# Nanobody substitutions at the surface of an OsmC family protein

The target is an OsmC family protein from Paenibacillaceae.

Target sequence: MAIKWLDRRYVVNHPDGSAWGTEASTAWTPIELMEASLGLCVAKSLNLAMAQDGIEADRFDVSVSSAKATSGAPRLANMELKVELPELFDPDYRDKLLQHASRICTIGNTLKKGSEIEYESA

Starting nanobody, numbered sequentially rather than by an antibody scheme: QVQLQESGGGLVEAGGSLRLSCLGSGLGDSFYIAGWFRQAPGKEREFVASIFLKTGIINYADSVKGRFTISRDNAKNTVYLQMSSLKPEDTAVYYCAGVDRGLEIVWGQGTQVTVSS

The two are predicted to dock like this:
């Protein structure tokens, strides 16, 4: 799944070319929605991190992919985010941005720590 | 379209000094980071130095630390590279670069620096 920050808004795109909020997006899987949620949260967190350094980018991209566990309960064993940053952003600055975004991203923190889930009938 | 123009390159003896300049309209207010890369014949382009244009935070490649100094004059839309204690291995085409609001690198045309032994 891919997230674009563009023209002061977030656009969420599926690998098939469809975007969130279109009829086609009603067929997106729960895993694809989880990837999109993590990607969007990280993109918003990157915007906040860059803004602290005076960077108000007009556009950037975040992509998310995941892999299922091969044993045990059905779950995602791994999720990978890719953020393409310019060569002039040195390795230390890139790491600062990613560490900052990871610290403040609610979805990322929730996936790492887990949440209690209660099932109730009405 | 913003264009970056380098100047100040030339031939210099080992141990000598040169000052490179990079001029571009909007460099001081439309760019977040500016810097210098260099490319020797047959080699990949390598990072030399960068400066965050609002905060003044500076980074250097290890190979140039203590010898090169990057600076800026935002009012003049200019970034400088003062090169000292030059070595033959510093011979390269030096490119100015800047990062714009789209997080895209804008490149200059390059200026040749040749250090003779």
């Amino acid at each position: 799944m891919a997230i674009k920050w563009l023209d002061r808004r977030y656009v969420v795109n599926h690998p098939d070319g469809s975007a969130w909020g279109t009829e086609a997006s009603t067929a997106w899987t729960p895993i694809e929605l989880m990837e999109a949620s993590l990607g969007l949260c990280v993109a918003k967190s990157l915007n906040l991190a860059m803004a602290q350094d005076g960077i108000e980018a007009d556009r950037f991209d975040v992509s998310v992919s995941s892999a299922k566990a091969t044993s045990g309960a059905p779950r995602l064993a791994n999720m990978e985010l890719k953020v393409e940053l310019p060569e002039l952003f040195d390795p230390d600055y890139r790491d600062k941005l990613l560490q900052h975004a990871s610290r403040i991203c609610t979805i990322g923190n929730t996936l790492k720590k887990g949440s209690e889930i209660e099932y109730e009938s009405a | 379209q913003v264009q970056l123009q380098e100047s100040g390159g030339g031939l210099v003896e080992a141990g000598g000094s040169l000052r490179l300049s990079c001029l571009g309209s909007g460099l001081g207010d439309s760019f977040y980071i500016a810097g210098w890369f260099r490319q020797a014949p047959g080699k990949e382009r390598e990072f030399v130095a960068s400066i965050f244009l609002k905060t003044g935070i500076i980074n250097y490649a290890d190979s140039v630390k203590g010898r090169f100094t990057i600076s800026r004059d935002n009012a003049k839309n200019t970034v400088y590279l003062q090169m000292s204690s030059l070595k033959p291995e510093d011979t390269a085409v030096y490119y100015c670069a800047g990062v714009d609001r789209g997080l895209e690198i804008v490149w200059g045309q390059g200026t040749q620096v040749t250090v003779s032994s």

All structures and binding outcomes described here are computed predictions, not measurements.

## CDR3 and CDR1 against the target's loops

E104Y/I105N versus the parent sequence: predicted binding strongly favors the parent. In the parent's CDR3, E104 only grazes target R59, while I105 rests on target P86 and E87. The mutant has no reliable pose, so the cost cannot be divided between the new aromatic ring and the lost hydrophobic side chain.

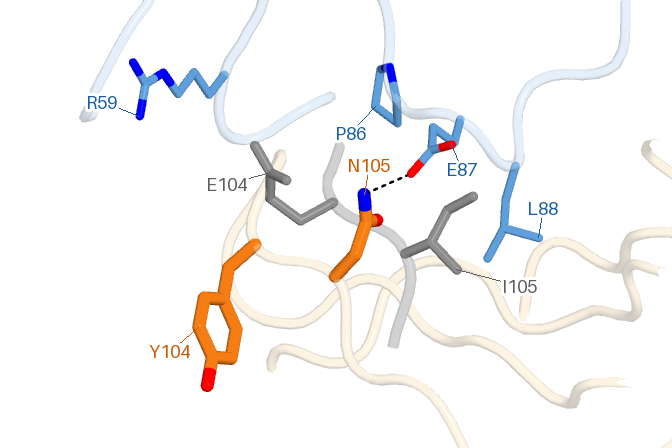
Binder substitutions E104Y/I105N near target R59, P86, E87 and L88, with old side chains in gray, new ones in orange and target residues in blue. Dashes in these pictures mark polar contacts in a single prediction; some don't hold up in repeat predictions, and the text doesn't count them.

Against the target, the Y32I/G102E mutant is predicted to perform far worse than the parent sequence. Y32 in CDR1 lies on target I55 and hydrogen-bonds to the backbone of target E56, whereas G102 in CDR3 skims target D58 and R59. No dependable complex emerges. Isoleucine has no polar side-chain group, and glutamate may bring an unwelcome charge near D58.

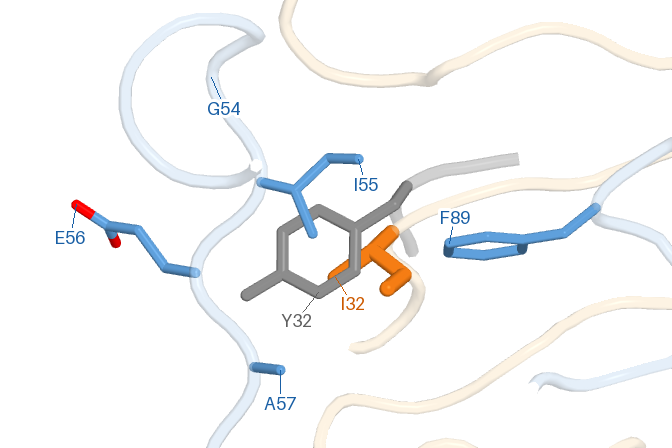
Binder Y32I beside target I55, E56 and A57.

The Y32R/I33H mutant looks, in prediction, like a much poorer binder than the parent sequence, and its placement is uncertain. Binder I33 originally packs against target L88 and F89. With Y32 also replaced, the mutant offers polar, chargeable groups to a greasy surface that includes target I55, a plausible mismatch.

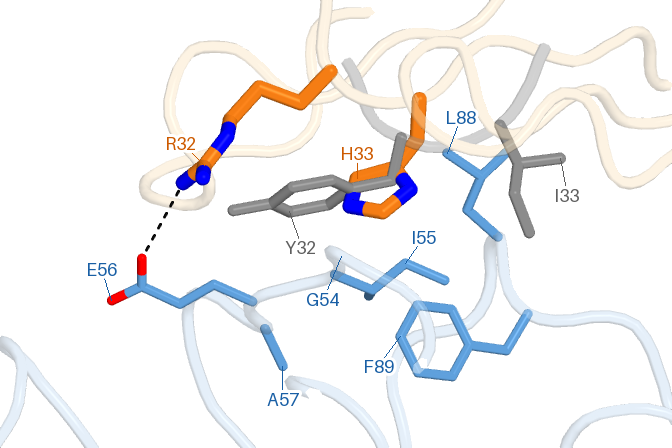
Binder Y32R/I33H near target I55, E56, L88 and F89.

Between A34E/G98E/L103V and the parent sequence, the computed advantage lies heavily with the parent. Binder A34 and G98 are small residues at the edge of target L88, and L103 in CDR3 nestles against target M50, A57 and P86. Crowding glutamates beside L88 or shortening the leucine could each explain why no convincing pose is found.

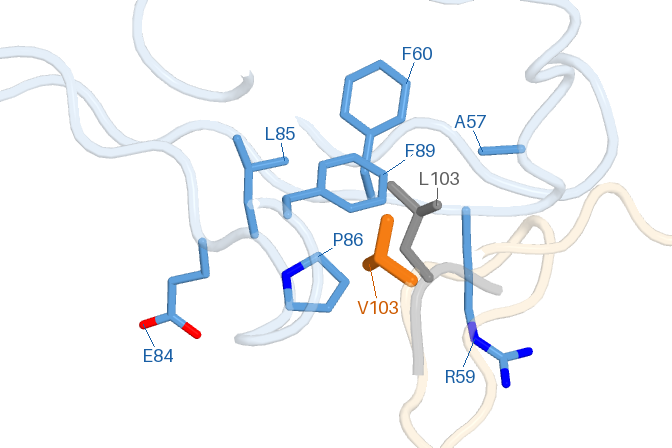
Binder L103V, overlaid on the parent's pose, near target A57, F60, P86 and F89.

The R101P/L103S mutant is expected to perform far worse than the parent sequence and cannot be placed with confidence. Binder R101 lies along target D58, with a hydrogen bond between their backbones. Proline lacks an amide hydrogen and constrains the loop, while serine gives up most of L103's nonpolar surface.

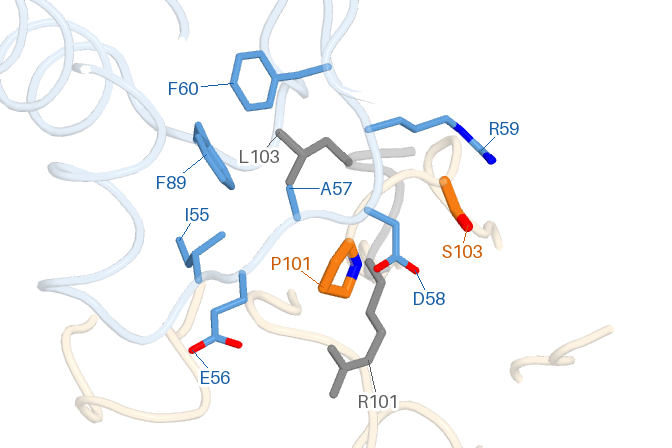
Binder R101P/L103S, overlaid on the parent's pose, near target A57, D58 and F60.

## Around target E87 and R59

The F31L/Y32N/I105D mutant looks like a better binder than the parent sequence in the prediction, and becomes the new parent. Binder position 31 makes no lasting contact before or after. N32 preserves the contact with target I55 and the backbone bond to E56, and now packs on E56 too. D105 still rests on target P86 and E87 but adds hydrogen bonds to the backbone of E87 and L88. A carboxylate is well suited to backbone amides, which may outweigh repulsion from E87's side chain. Binder I33 and F52 also gain contact with target I55, and binder F47 with target L88, so no single substitution can be credited.

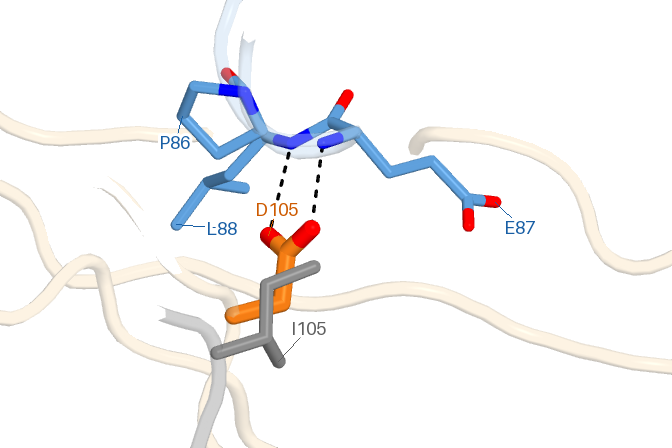
Binder I105D beside target P86, E87 and L88.

G102R/D105L versus the parent sequence: the predicted advantage goes to the parent. Binder L105 touches target P86, E87 and L88 but forfeits the backbone hydrogen bonds, and binder W107 loses contact with E87. R102 reaches target R59, bringing positive charges together. Extra packing apparently does not repay these polar costs.

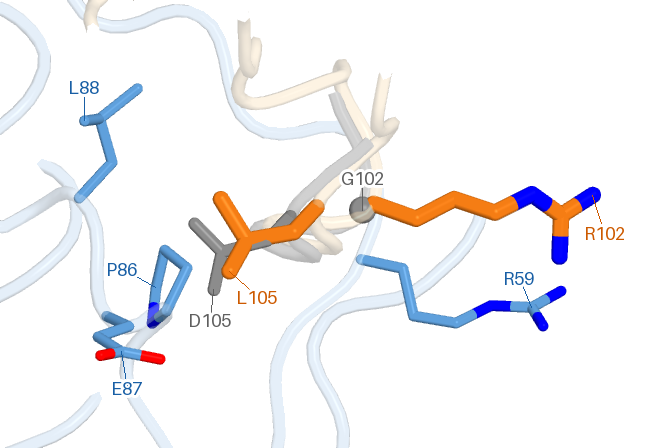
Binder G102R/D105L near target R59, P86, E87 and L88.

Against the target, N32Y/G102Q is modelled as performing worse than the parent sequence. The restored binder tyrosine keeps the bond to target E56 and extends to target G54, while Q102 merely brushes target D58 and R59. The likelier cost is indirect: binder K54 and R101 both lose salt bridges to E56.

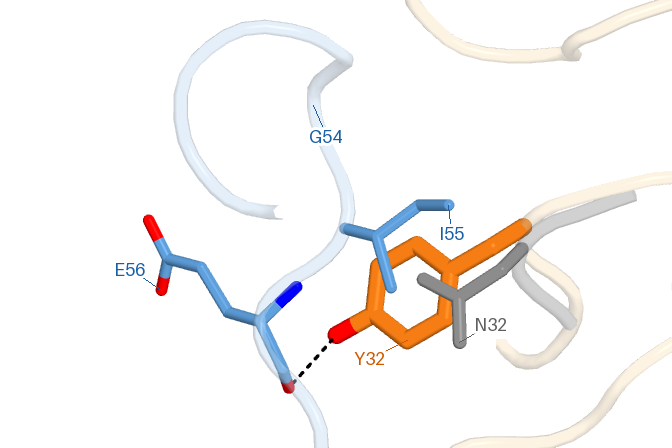
Binder N32Y beside target G54, I55 and E56.

The S50F/D105Y mutant looks like a far weaker binder than the parent sequence, with no trustworthy pose predicted. S50 in CDR2 sits at the fringe of target L88, and binder D105 bonds to the backbone there. Aromatic rings at both positions may overfill the space, besides removing the carboxylate.

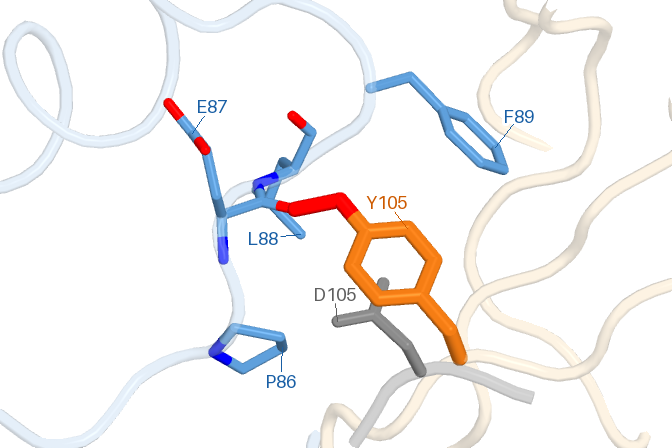
Binder D105Y near target P86, E87, L88 and F89.

For R101Q/G102L, predicted binding favors the parent sequence. Binder Q101 retains the packing and backbone bond with target D58, but a neutral amide cannot reproduce arginine's salt bridges to E56 and D58. Binder L102 gains contact with target R59, which seems insufficient compensation.

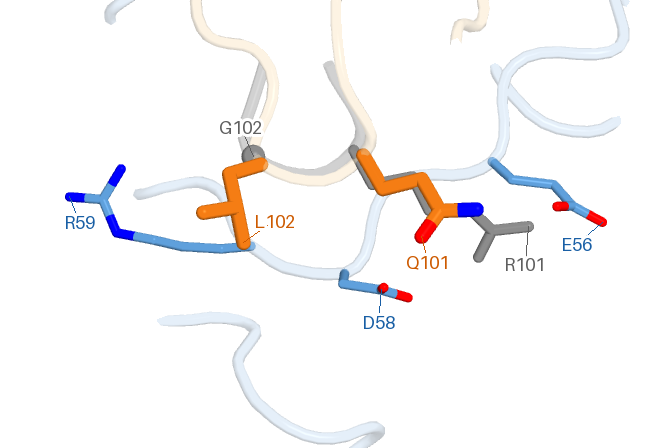
Binder R101Q/G102L near target E56, D58 and R59.

## The hydrophobic patch and the CDR2 edge

The G98S/L103Y mutant is computed to perform far worse than the parent sequence and lacks a reliable pose. Binder L103 at this stage fits among target M50, A57, F60 and P86, where tyrosine may be too long and rigid. Serine at binder position 98 also adds a polar group beside target L88.

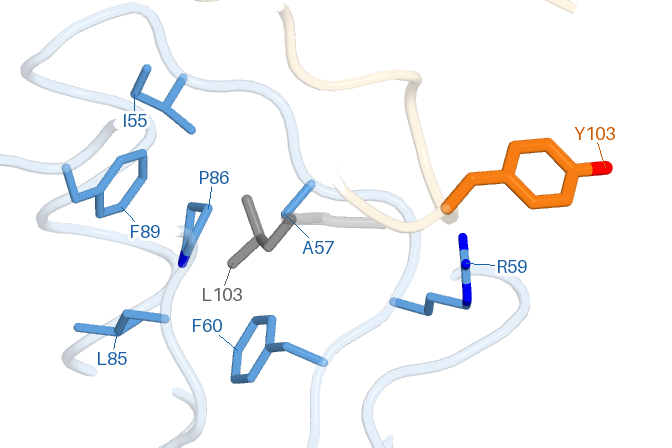
Binder L103Y, overlaid on the parent's pose, near target A57, F60, P86 and F89.

K54R/V99L looks like a better binder than the parent sequence in the model, and both substitutions are carried forward. In CDR2, R54 keeps lysine's salt bridge to target E56, packs against that residue, and adds a hydrogen bond to the backbone of target G54. The broad guanidinium group suits such a double role. In CDR3, L99 meets the same target residues as valine, P86, L88 and F89, perhaps more snugly. Binder F47 loses its contact with L88.

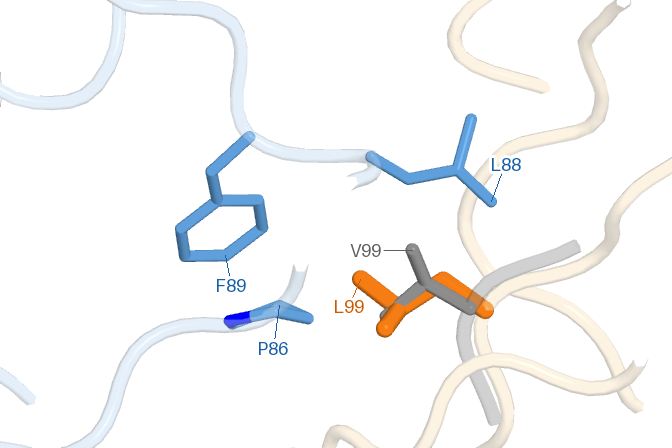
Binder V99L against target P86, L88 and F89.

R54K/L99F versus the parent sequence: a large predicted advantage to the parent, with the mutant's pose unresolved. Returning to lysine presumably surrenders the bond to target G54, but earlier parents dock with lysine. Suspicion therefore falls more on binder F99, which may be too bulky for target P86, L88 and F89.

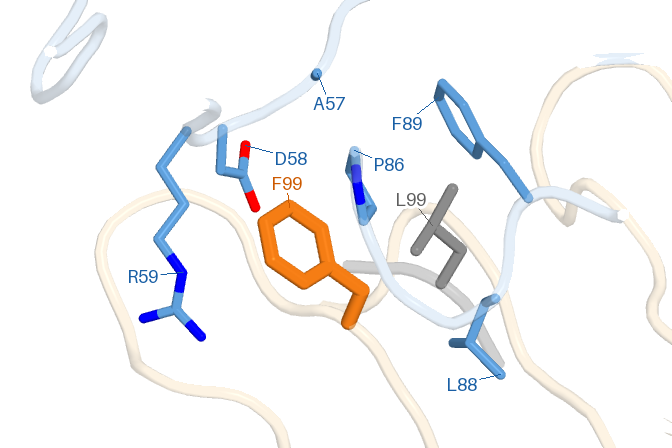
Binder L99F near target P86, L88 and F89.

Against the target, L99F/L103I is expected to perform far worse than the parent sequence, again without a credible complex. Both binder positions stay hydrophobic, which suggests that shape matters on this patch. Phenylalanine adds volume near target F89, and isoleucine branches closer to the backbone than the leucine that reaches target M50 and F60.

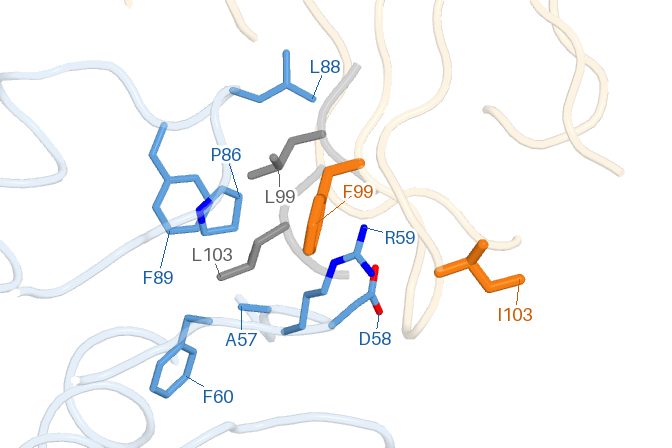
Binder L99F/L103I near target A57, F60, P86, L88 and F89.

The T55N/R101Q mutant looks like a much worse binder than the parent sequence in prediction. Binder T55 only brushes target D53 and G54, whereas binder R101 forms salt bridges with target E56 and D58. Losing that charge is a plausible cost, though the parent's contacts do not explain why the pose becomes uncertain here when it survives R101Q/G102L.

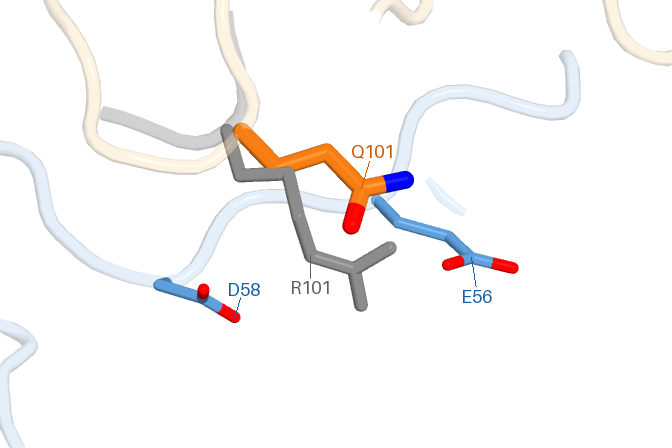
Binder R101Q, overlaid on the parent's pose, beside target E56 and D58.

Between I33A/I58T and the parent sequence, the predicted advantage goes to the mutant, which becomes the parent. Binder A33 gives up isoleucine's packing on target I55, L88 and F89, only grazing I55 and L88, and binder position 58 has no persistent contact either way. The gains appear in CDR2, where T55 hydrogen-bonds to the backbone of target D53 and both T55 and I57 pack against it. A smaller residue at 33 may let CDR2 settle closer, although T58 could also influence the loop.

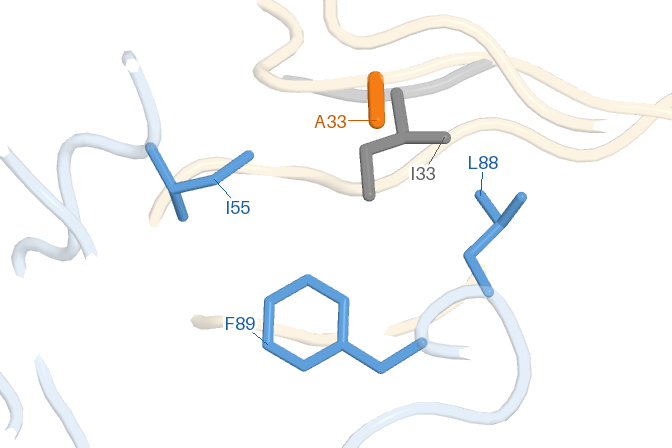
Binder I33A near target I55, L88 and F89.

## Facing the loop from target G54 to F60

The N32H/R54Y/R101L mutant is predicted to perform far worse than the parent sequence and yields no dependable pose. All three original binder residues engage target E56, N32 through its backbone and the arginines through salt bridges. Removing both positive charges probably leaves this acidic loop poorly complemented.

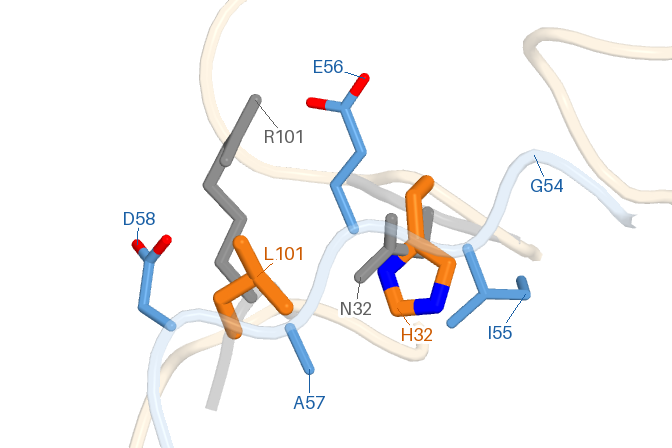
Binder N32H/R101L, overlaid on the parent's pose, near target I55, E56 and D58.

R54A/N59K/L103M looks like a worse binder than the parent sequence in the computed comparison. Binder A54 touches target G54 but loses the hydrogen bond to it and the salt bridge to E56. Binder M103 keeps target A57 and P86 while exchanging M50 and F60 for I55 and F89. Binder K59 packs on target D90, which asparagine only grazed, without forming a salt bridge. Neither that contact nor relief of the like-charge pairing between binder D62 and target D92 seems to offset the losses.

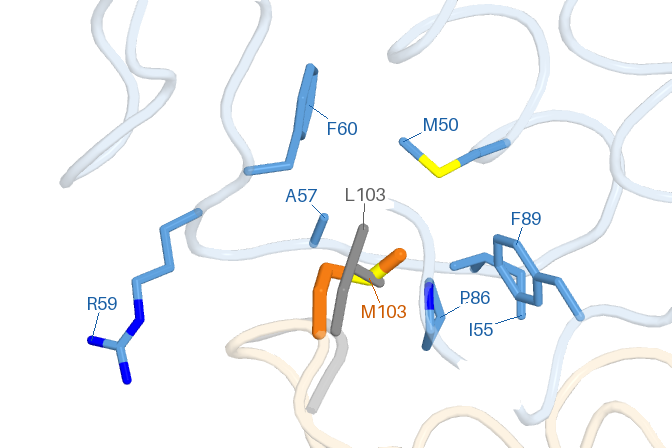
Binder L103M among target M50, I55, A57, F60, P86 and F89.

R54N/G102W/L103I versus the parent sequence: predicted binding favors the parent by a wide margin, and the mutant is not confidently placed. Asparagine cannot form binder R54's salt bridge to target E56, tryptophan may restrict the CDR3 turn beside target R59, and isoleucine reshapes the side chain facing target M50 and F60. Their separate effects are unknown.

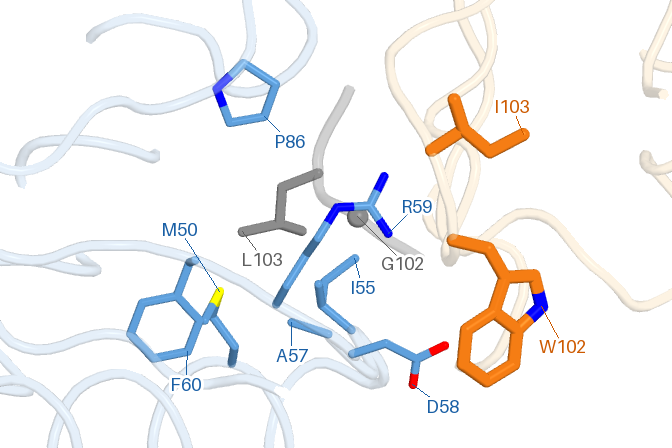
Binder G102W/L103I, overlaid on the parent's pose, near target M50, D58, R59 and F60.

## What the target favors

The best design carries F31L/Y32N/I33A/K54R/I58T/V99L/I105D. It is predicted to bind far better than the starting nanobody, with a confidently modelled interface.

Final sequence: QVQLQESGGGLVEAGGSLRLSCLGSGLGDSLNAAGWFRQAPGKEREFVASIFLRTGITNYADSVKGRFTISRDNAKNTVYLQMSSLKPEDTAVYYCAGLDRGLEDVWGQGTQVTVSS

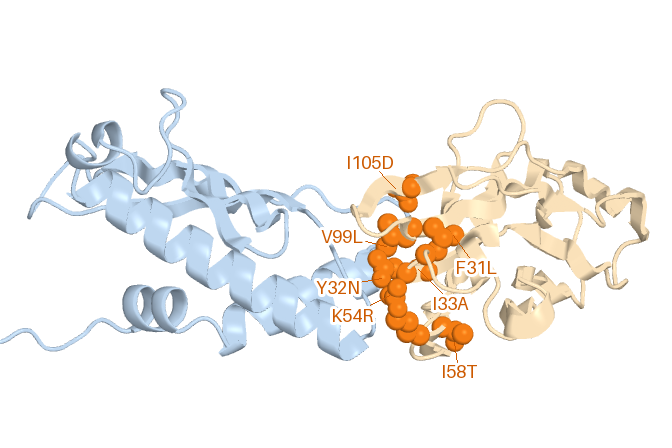
The final complex, with the target in pale blue, the binder in pale orange and side chains that differ from the start as orange spheres.

The predictions favor medium-sized aliphatic side chains on the target's hydrophobic patch, with binder L99 against P86 and F89 and binder L103 against M50, A57, F60 and P86. Along the acidic loop they favor arginine at binder positions 54 and 101, pairing with target E56 and, for R101, D58. Backbone hydrogen bonds complete the fit, from binder N32 to target E56, binder R54 to target G54, binder T55 to target D53 and binder D105 to target E87 and L88. The framework adds F37, W107 and a salt bridge from R45 at target E87, while binder F52 covers target D53, I55 and Y93.

Because substitutions always come in combination, preferences at single positions remain inferences. The predictions favor keeping binder positions 33, 34, 50 and 98 small and retaining glycine at 102. They argue against aromatic residues at 99 or 105, replacing L103, and removing the positive charge at 54 or 101.